Designing a nanobody against a SpoVT-AbrB domain protein

The target is a SpoVT-AbrB domain-containing protein from Chloroflexota, and the sequence used may be just one domain of it. The site combines beta strands with neighbouring helical and loop segments.

Target sequence: MPQLEKGGKWVFGWSIVGVGGEIAIPPAAFSEYGFRVGSEVLFLRGSRRSGGLIIGLPERLAQSKISLQSRVIEQGCIEAGGRIKIPEIAGVNPGSRLLVVRGSRLALSFLAYGPIVEIAQNHPEIEIFV

Starting nanobody: EVQLQASGGGLVQAGGSLRLSCAASGRPLIAGWYAWFRQAPGKEREFVTAIFWVDGETSYTDSVKGRFTISRDNAKNTVYLEMNSLKPEDTAVYYCATARPMGIGLLPRPELWDYWGQGTQVTVSS

The predicted pose of the binder on its target:
């Protein structure tokens, strides 16, 4: 929930990838990023250093200065319960535990590994969403 | 699946202008490229121009640069082709097409476009 380090990224929780490749978006992140059941979203490639993926609304991502053509790997639809199926091209396996963080105000990050994920493993108070 | 409907073709004199529309329905590809291709009688289909839907970035074949403009309208799920300074060599059936993203920042090769609309005839008389 809180920042794990002063000046660090805000953590929404962990999301566990289901056997069907779907995940739940933590409710606070769902609300903050303006997601709704039925929303079409874009999947962006995660960084090499943290893996995972990035999810955002097209209209919000269009405000960014990054090249979307080199980052967007798929689109998807938010399903009932705030769940979404992760595209296979993202390379995220069922059973994986992703740390859900505020990547930017425009896009939500799901991290597979890296420094903040290692720190988060020492914080049992972080909620886990299935 | 996405369905594409191209319209706006017709007969126009050389030097004239025409505007084509490509309306996307069903499940539009918001993460993809939209393009215009054209095919003259007896020739292979050729790329004309494309736009990446989300950020509006465009690409044009050399022969139409400065004369044609591609754009899109998010609210109407429609891609437009404004054609100005038309020449007889622009005579063709114009097709709109869309392709899924590849995440590499490059335009898909012509054979990799997944969804096509019906063509609309553009005829430019001398």
């Amino acid at each position: 929930m809180p920042q794990l380090e002063k000046g660090g990224k805000w953590v929404f929780g962990w999301s566990i990838v289901g056997v069907g490749g779907e995940i739940a978006i933590p409710p606070a992140a769902f609300s903050e990023y303006g997601f709704r059941v039925g929303s079409e979203v874009l999947f962006l490639r995660g960084s090499r250093r943290s893996g995972g993926l990035i999810i955002g609304l097209p209209e919000r991502l269009a405000q960014s200065k990054i090249s979307l053509q080199s980052r967007v790997i798929e689109q998807g639809c938010i399903e009932a319960g705030g769940r979404i199926k992760i595209p296979e091209i993202a390379g995220v396996n069922p059973g994986s535990r992703l740390l859900v963080v505020r990547g930017s105000r425009l896009a939500l990050s799901f991290l597979a590994y890296g420094p903040i994920v290692e720190i988060a493993q020492n914080h049992p108070e972080i909620e886990i969403f299935v | 699946e996405v369905q594409l409907q191209a319209s706006g073709g017709g007969l126009v004199q050389a030097g004239g202008s025409l505007r084509l529309s490509c309306a996307a329905s069903g499940r539009p590809l918001i993460a993809g490229w939209y393009a215009w291709f054209r095919q003259a009688p007896g020739k292979e289909r050729e790329f004309v121009t494309a736009i990446f839907w989300v950020d509006g970035e465009t690409s044009y074949t050399d022969s139409v640069k400065g004369r044609f403009t591609i754009s899109r309208d998010n609210a109407k799920n429609t891609v437009y082709l404004e054609m100005n300074s038309l020449k007889p060599e622009d005579t063709a059936v114009y097709y709109c097409a869309t392709a899924r993203p590849m995440g590499i920042g490059l335009l898909p090769r012509p054979e990799l476009w997944d969804y096509w609309g019906q063509g609309t005839q553009v005829t430019v008389s001398s």

All three binding loops (CDRs) of the starting nanobody meet the target. In CDR1, R27 forms a salt bridge with target E40, while P28, I30 and A31 make backbone hydrogen bonds with target Q75. CDR2 lies against target L42, L68 and Q69. In CDR3, R100 pairs with target E74, and P101 rests on target V72 and I73.

Every structure and binding effect described here is computed, not measured. Each candidate makes one or more swaps in the template, meaning the best nanobody design so far.

1. What does D55F+G105S do to the starting design? Prediction: the pair is expected to enhance affinity, and this candidate becomes the template. In CDR2, D55 touches only target L68, whereas F55 reaches L42, L61, A62, L68, Q69 and V72. An aromatic ring plausibly suits this largely hydrophobic patch better than a charged carboxylate. In CDR3, S105 gives up the glycine's backbone hydrogen bond with target Q69, but binder M102 gains one to that residue. Among other shifts, binder E57 gains a hydrogen bond to target S67, and G103 loses its bond to target R45. Since the swaps arrive together, neither can take sole credit.

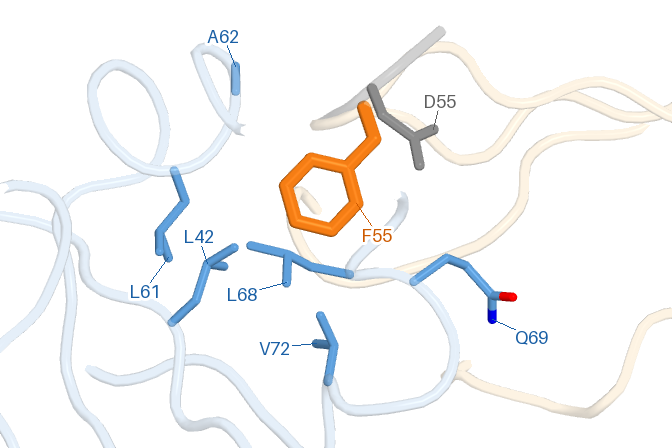
D55F among target L42, L61, A62, L68, Q69 and V72, with the old side chain gray, the new one orange and target residues blue. Only one of the repeated predictions is pictured each time, with dashes for its possible hydrogen bonds; only those that persist from model to model count as bonds in the text.

2. How does A31V fare in CDR1? Prediction: it is expected to be a much weaker binder, so the template stays. Binder A31 sits against target Q75 and makes a backbone hydrogen bond with it. With valine, the nanobody cannot be placed reliably. A branched side chain may be too bulky where the two chains approach so closely.

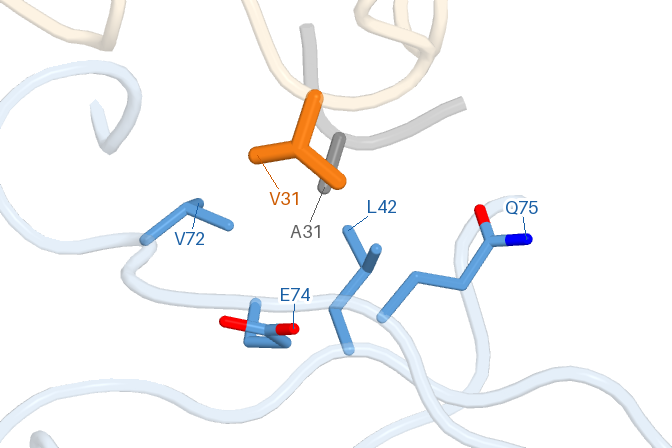
A31V beside target L42, V72, E74 and Q75.

3. What follows from F55D+P101I? Prediction: the swaps are expected to reduce affinity greatly and are dropped. They return a charge to the hydrophobic patch and replace the CDR3 proline that lies on target V72 and I73. No dependable complex emerges, so the cost cannot be divided between them.

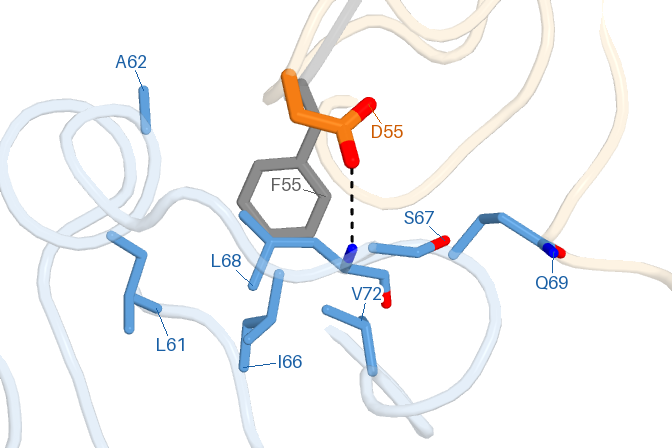
F55D with target L61, A62, I66, S67, L68, Q69 and V72.

4. What about valine at both positions, F55V+P101V? Prediction: modelled affinity decreases sharply, and the template is retained. The binding arrangement becomes uncertain. Both positions stay nonpolar, which suggests that hydrophobicity alone cannot replace the reach of phenylalanine, the shape of proline, or both.

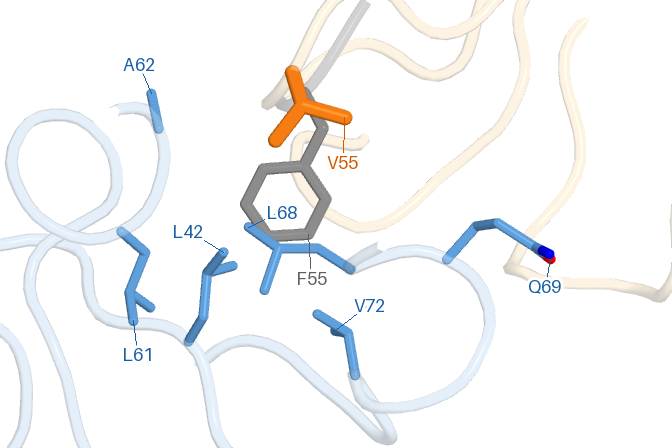
F55V facing target L42, L61, A62, L68, Q69 and V72.

5. How does F55D+P101A compare? Prediction: computed binding is greatly reduced, and neither swap is kept. Alanine is unlikely to crowd target V72 and I73, yet this candidate also lacks a trustworthy fit. Losing the aromatic ring or proline's backbone restraint could be responsible.

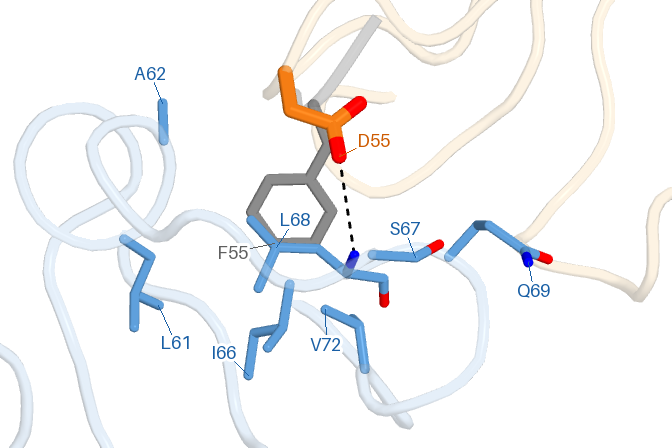
F55D near target L61, A62, V72 and the stretch from I66 to Q69.

6. What is the effect of F55V+I104D? Prediction: this is expected to be a far weaker binder and is set aside. Binder I104, in CDR3, only grazes target Q69 in the template, while F55 is extensively engaged. That makes position 55 the likelier cause, though without a reliable structure the added charge cannot be ruled out.

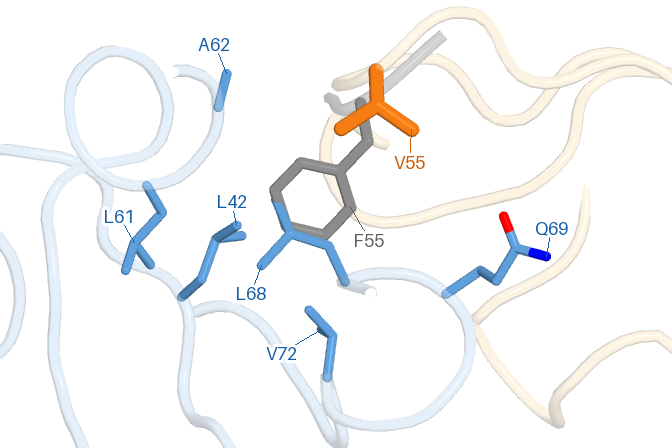
F55V set against target L42, L61, A62, L68, Q69 and V72.

7. What does F55V do alone? Prediction: it is expected to reduce affinity steeply, so F55 stays. This swap by itself leaves the nanobody without a convincing placement, probably because valine is too short to span the patch from target L42 to L68. It could account for candidates 4 and 6, which therefore say little about their second swaps.

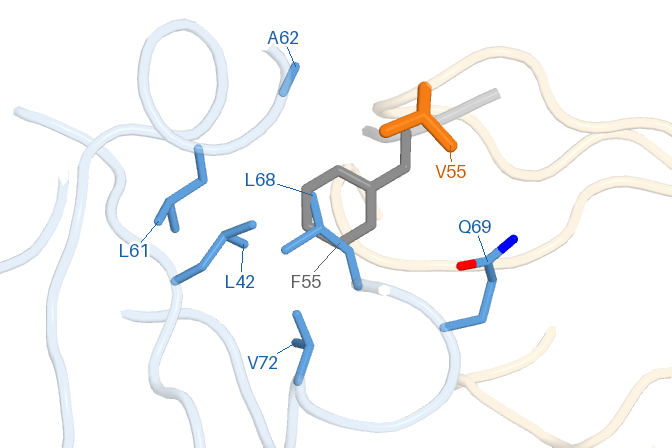
F55V and the surrounding target L42, L61, A62, L68, Q69 and V72.

8. What happens when E57D shortens an acidic side chain in CDR2? Prediction: modelled affinity increases, making this the new template. Like glutamate, aspartate hydrogen-bonds to target S67 and leans on Q69. Elsewhere, binder I30 picks up contact with target E40, and F55 trades target V72 for S67. The shorter chain may hold the same bond with less flexibility to lose, but its own contacts do not explain the gain.

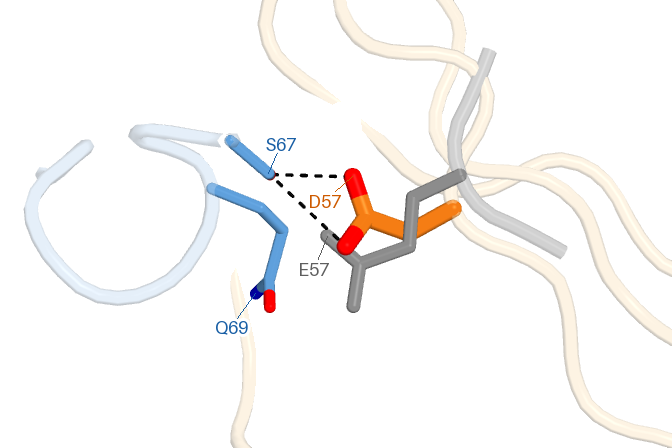
E57D next to target S67 and Q69.

9. Where does P28L+V54A lead? Prediction: the candidate is expected to be a stronger binder, and both swaps are carried forward. In the template, P28 only brushes target Q75, whereas L28 makes a backbone hydrogen bond with it. Binder V54 lies against target L42, P58 and A62, while A54 hardly reaches L42 and A62. Meanwhile, F55 exchanges target S67 for V72 again. Leucine may let CDR1 settle differently, and alanine may make room for the neighbouring ring, but neither is tested alone.

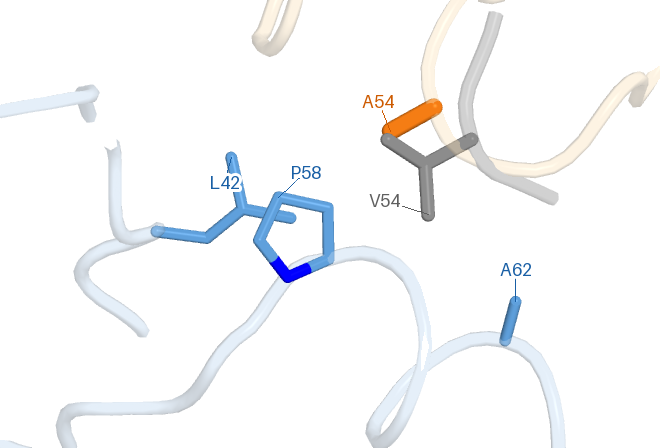
V54A alongside target L42, P58 and A62.

10. How does the template respond to L29A? Prediction: computed binding is reduced, so L29 remains. Either residue makes only glancing contact with target Q75. With alanine, however, binder L28 loses its hydrogen bond to Q75 and I30 loses contact with target E40. Leucine may support the loop shape that positions those neighbours.

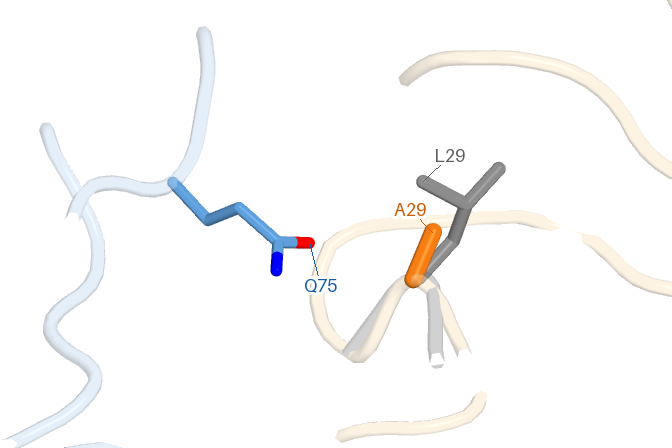
L29A near target Q75.

11. What does A31V do in the present template? Prediction: modelled affinity again decreases sharply, and alanine is kept. A31 still nestles against target Q75 with a backbone hydrogen bond, and valine again yields no credible complex. The same result in two backgrounds supports the idea that space here is tight.

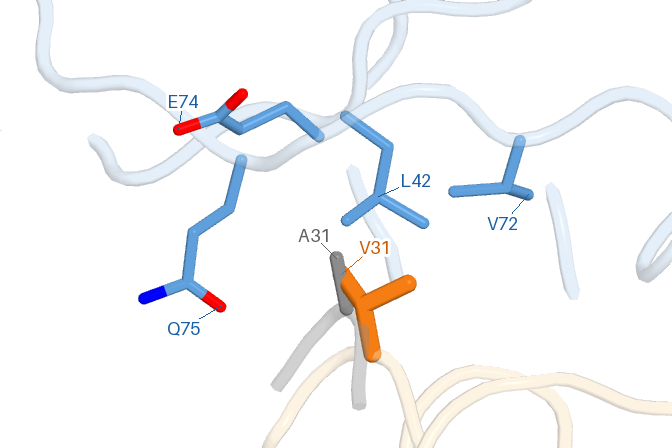
A31V with target L42, V72, E74 and Q75 around it.

12. What comes of adding a methyl group in CDR2 with G56A? Prediction: computed binding is essentially unchanged, and the template stays. Neither glycine nor alanine keeps a lasting contact with the target, so the methyl group seems to be accommodated without contributing.

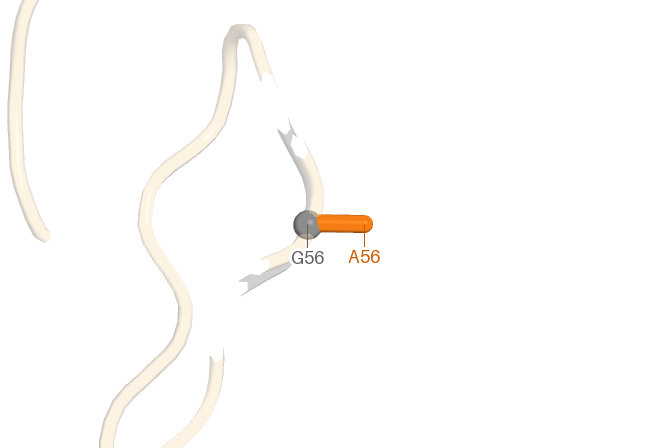
G56A, with no target residue close enough to draw.

13. And what of G56A+G103H? Prediction: affinity is expected to stay about the same, and the pair is not adopted. Neither position engages the target consistently, before or after. Even histidine's bulk is tolerated in this part of CDR3, presumably because it lies clear of the interface.

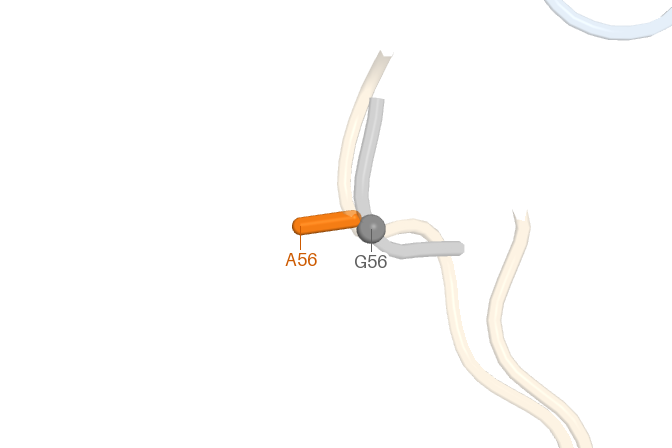
G56A, shown without target residues because none is near enough.

14. How does L28H+P101K turn out? Prediction: it is expected to be a much weaker binder, leaving the template in place. H28 only skims target Q75, without the backbone hydrogen bond, and K101 contacts target S70 instead of V72 and I73. Binder I30 also loses target E40, and D57 loses Q69. A flexible, charged lysine seems poorly matched to the nonpolar surface that proline covers, although H28 may share the blame.

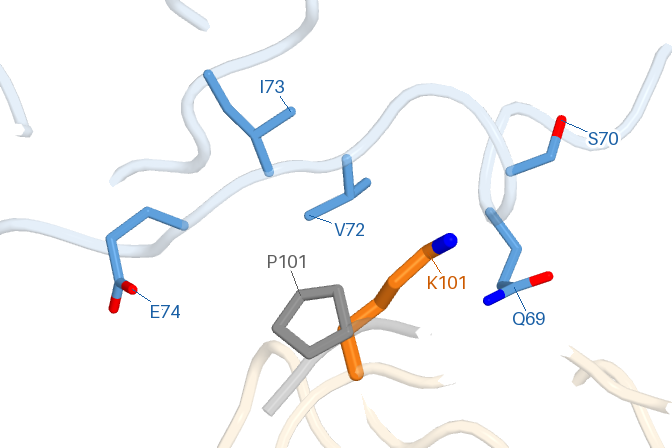
P101K beside target Q69, S70, V72, I73 and E74.

15. What results from A31T+P101A? Prediction: the pair is expected to reduce affinity greatly and is discarded. The template's contacts with target Q75, V72 and I73 give way to an uncertain arrangement. Threonine is branched like valine and may crowd position 31 similarly, while alanine may loosen CDR3. The two effects cannot be separated.

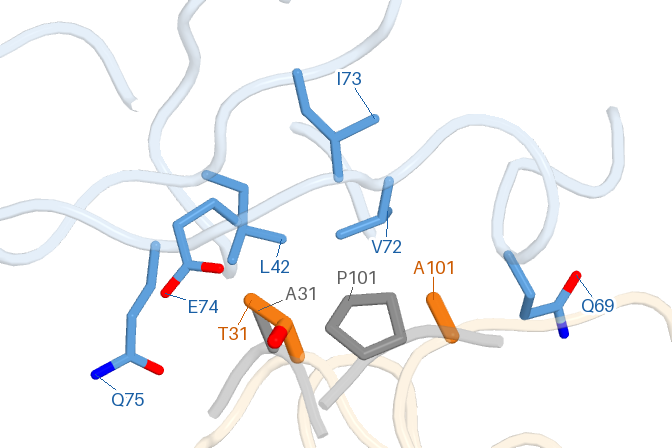
A31T+P101A with target L42, Q69, V72, I73, E74 and Q75.

The best design overall is candidate 9, which carries P28L+V54A+D55F+E57D+G105S and is expected to be a much stronger binder than the starting nanobody.

Final sequence: EVQLQASGGGLVQAGGSLRLSCAASGRLLIAGWYAWFRQAPGKEREFVTAIFWAFGDTSYTDSVKGRFTISRDNAKNTVYLEMNSLKPEDTAVYYCATARPMGISLLPRPELWDYWGQGTQVTVSS

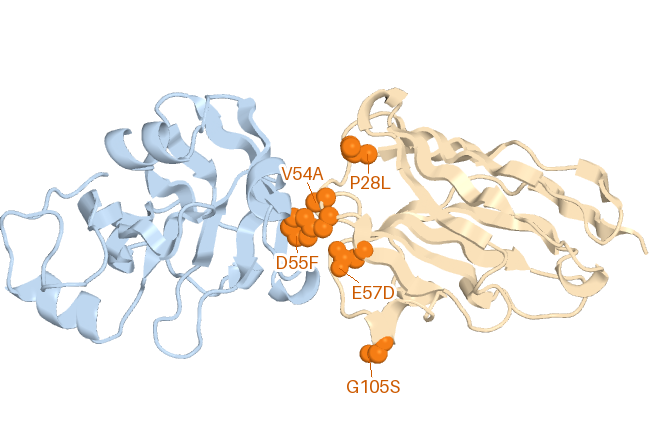
The whole final complex, with the target pale blue, the binder pale orange and the side chains that differ from the start as orange spheres.

What does this target want from a binder? In CDR2, the predictions favor a large aromatic side chain at position 55, where phenylalanine covers target L42, L61, A62, L68, Q69 and V72. They prefer aspartate to glutamate at 57, hydrogen-bonded to target S67. Binder W33 and F52 add contact around target Q69, though neither is varied.

In CDR1, the favored design holds target Q75 through backbone hydrogen bonds at L28, I30 and A31, with a salt bridge from R27 to target E40. Position 31 appears to need a small side chain, and leucine at 29 seems to support the loop. In CDR3, the predictions favor keeping P101 against target V72 and I73, with the caution that it is only ever replaced alongside another swap. Likewise, L28, A54 and S105 enter only as members of pairs.

The predictions argue against branching at binder position 31, trimming L29, and placing a small or acidic residue at 55, and probably against lysine at 101. Positions 56 and 103 tolerate the swaps tried but offer no predicted gain.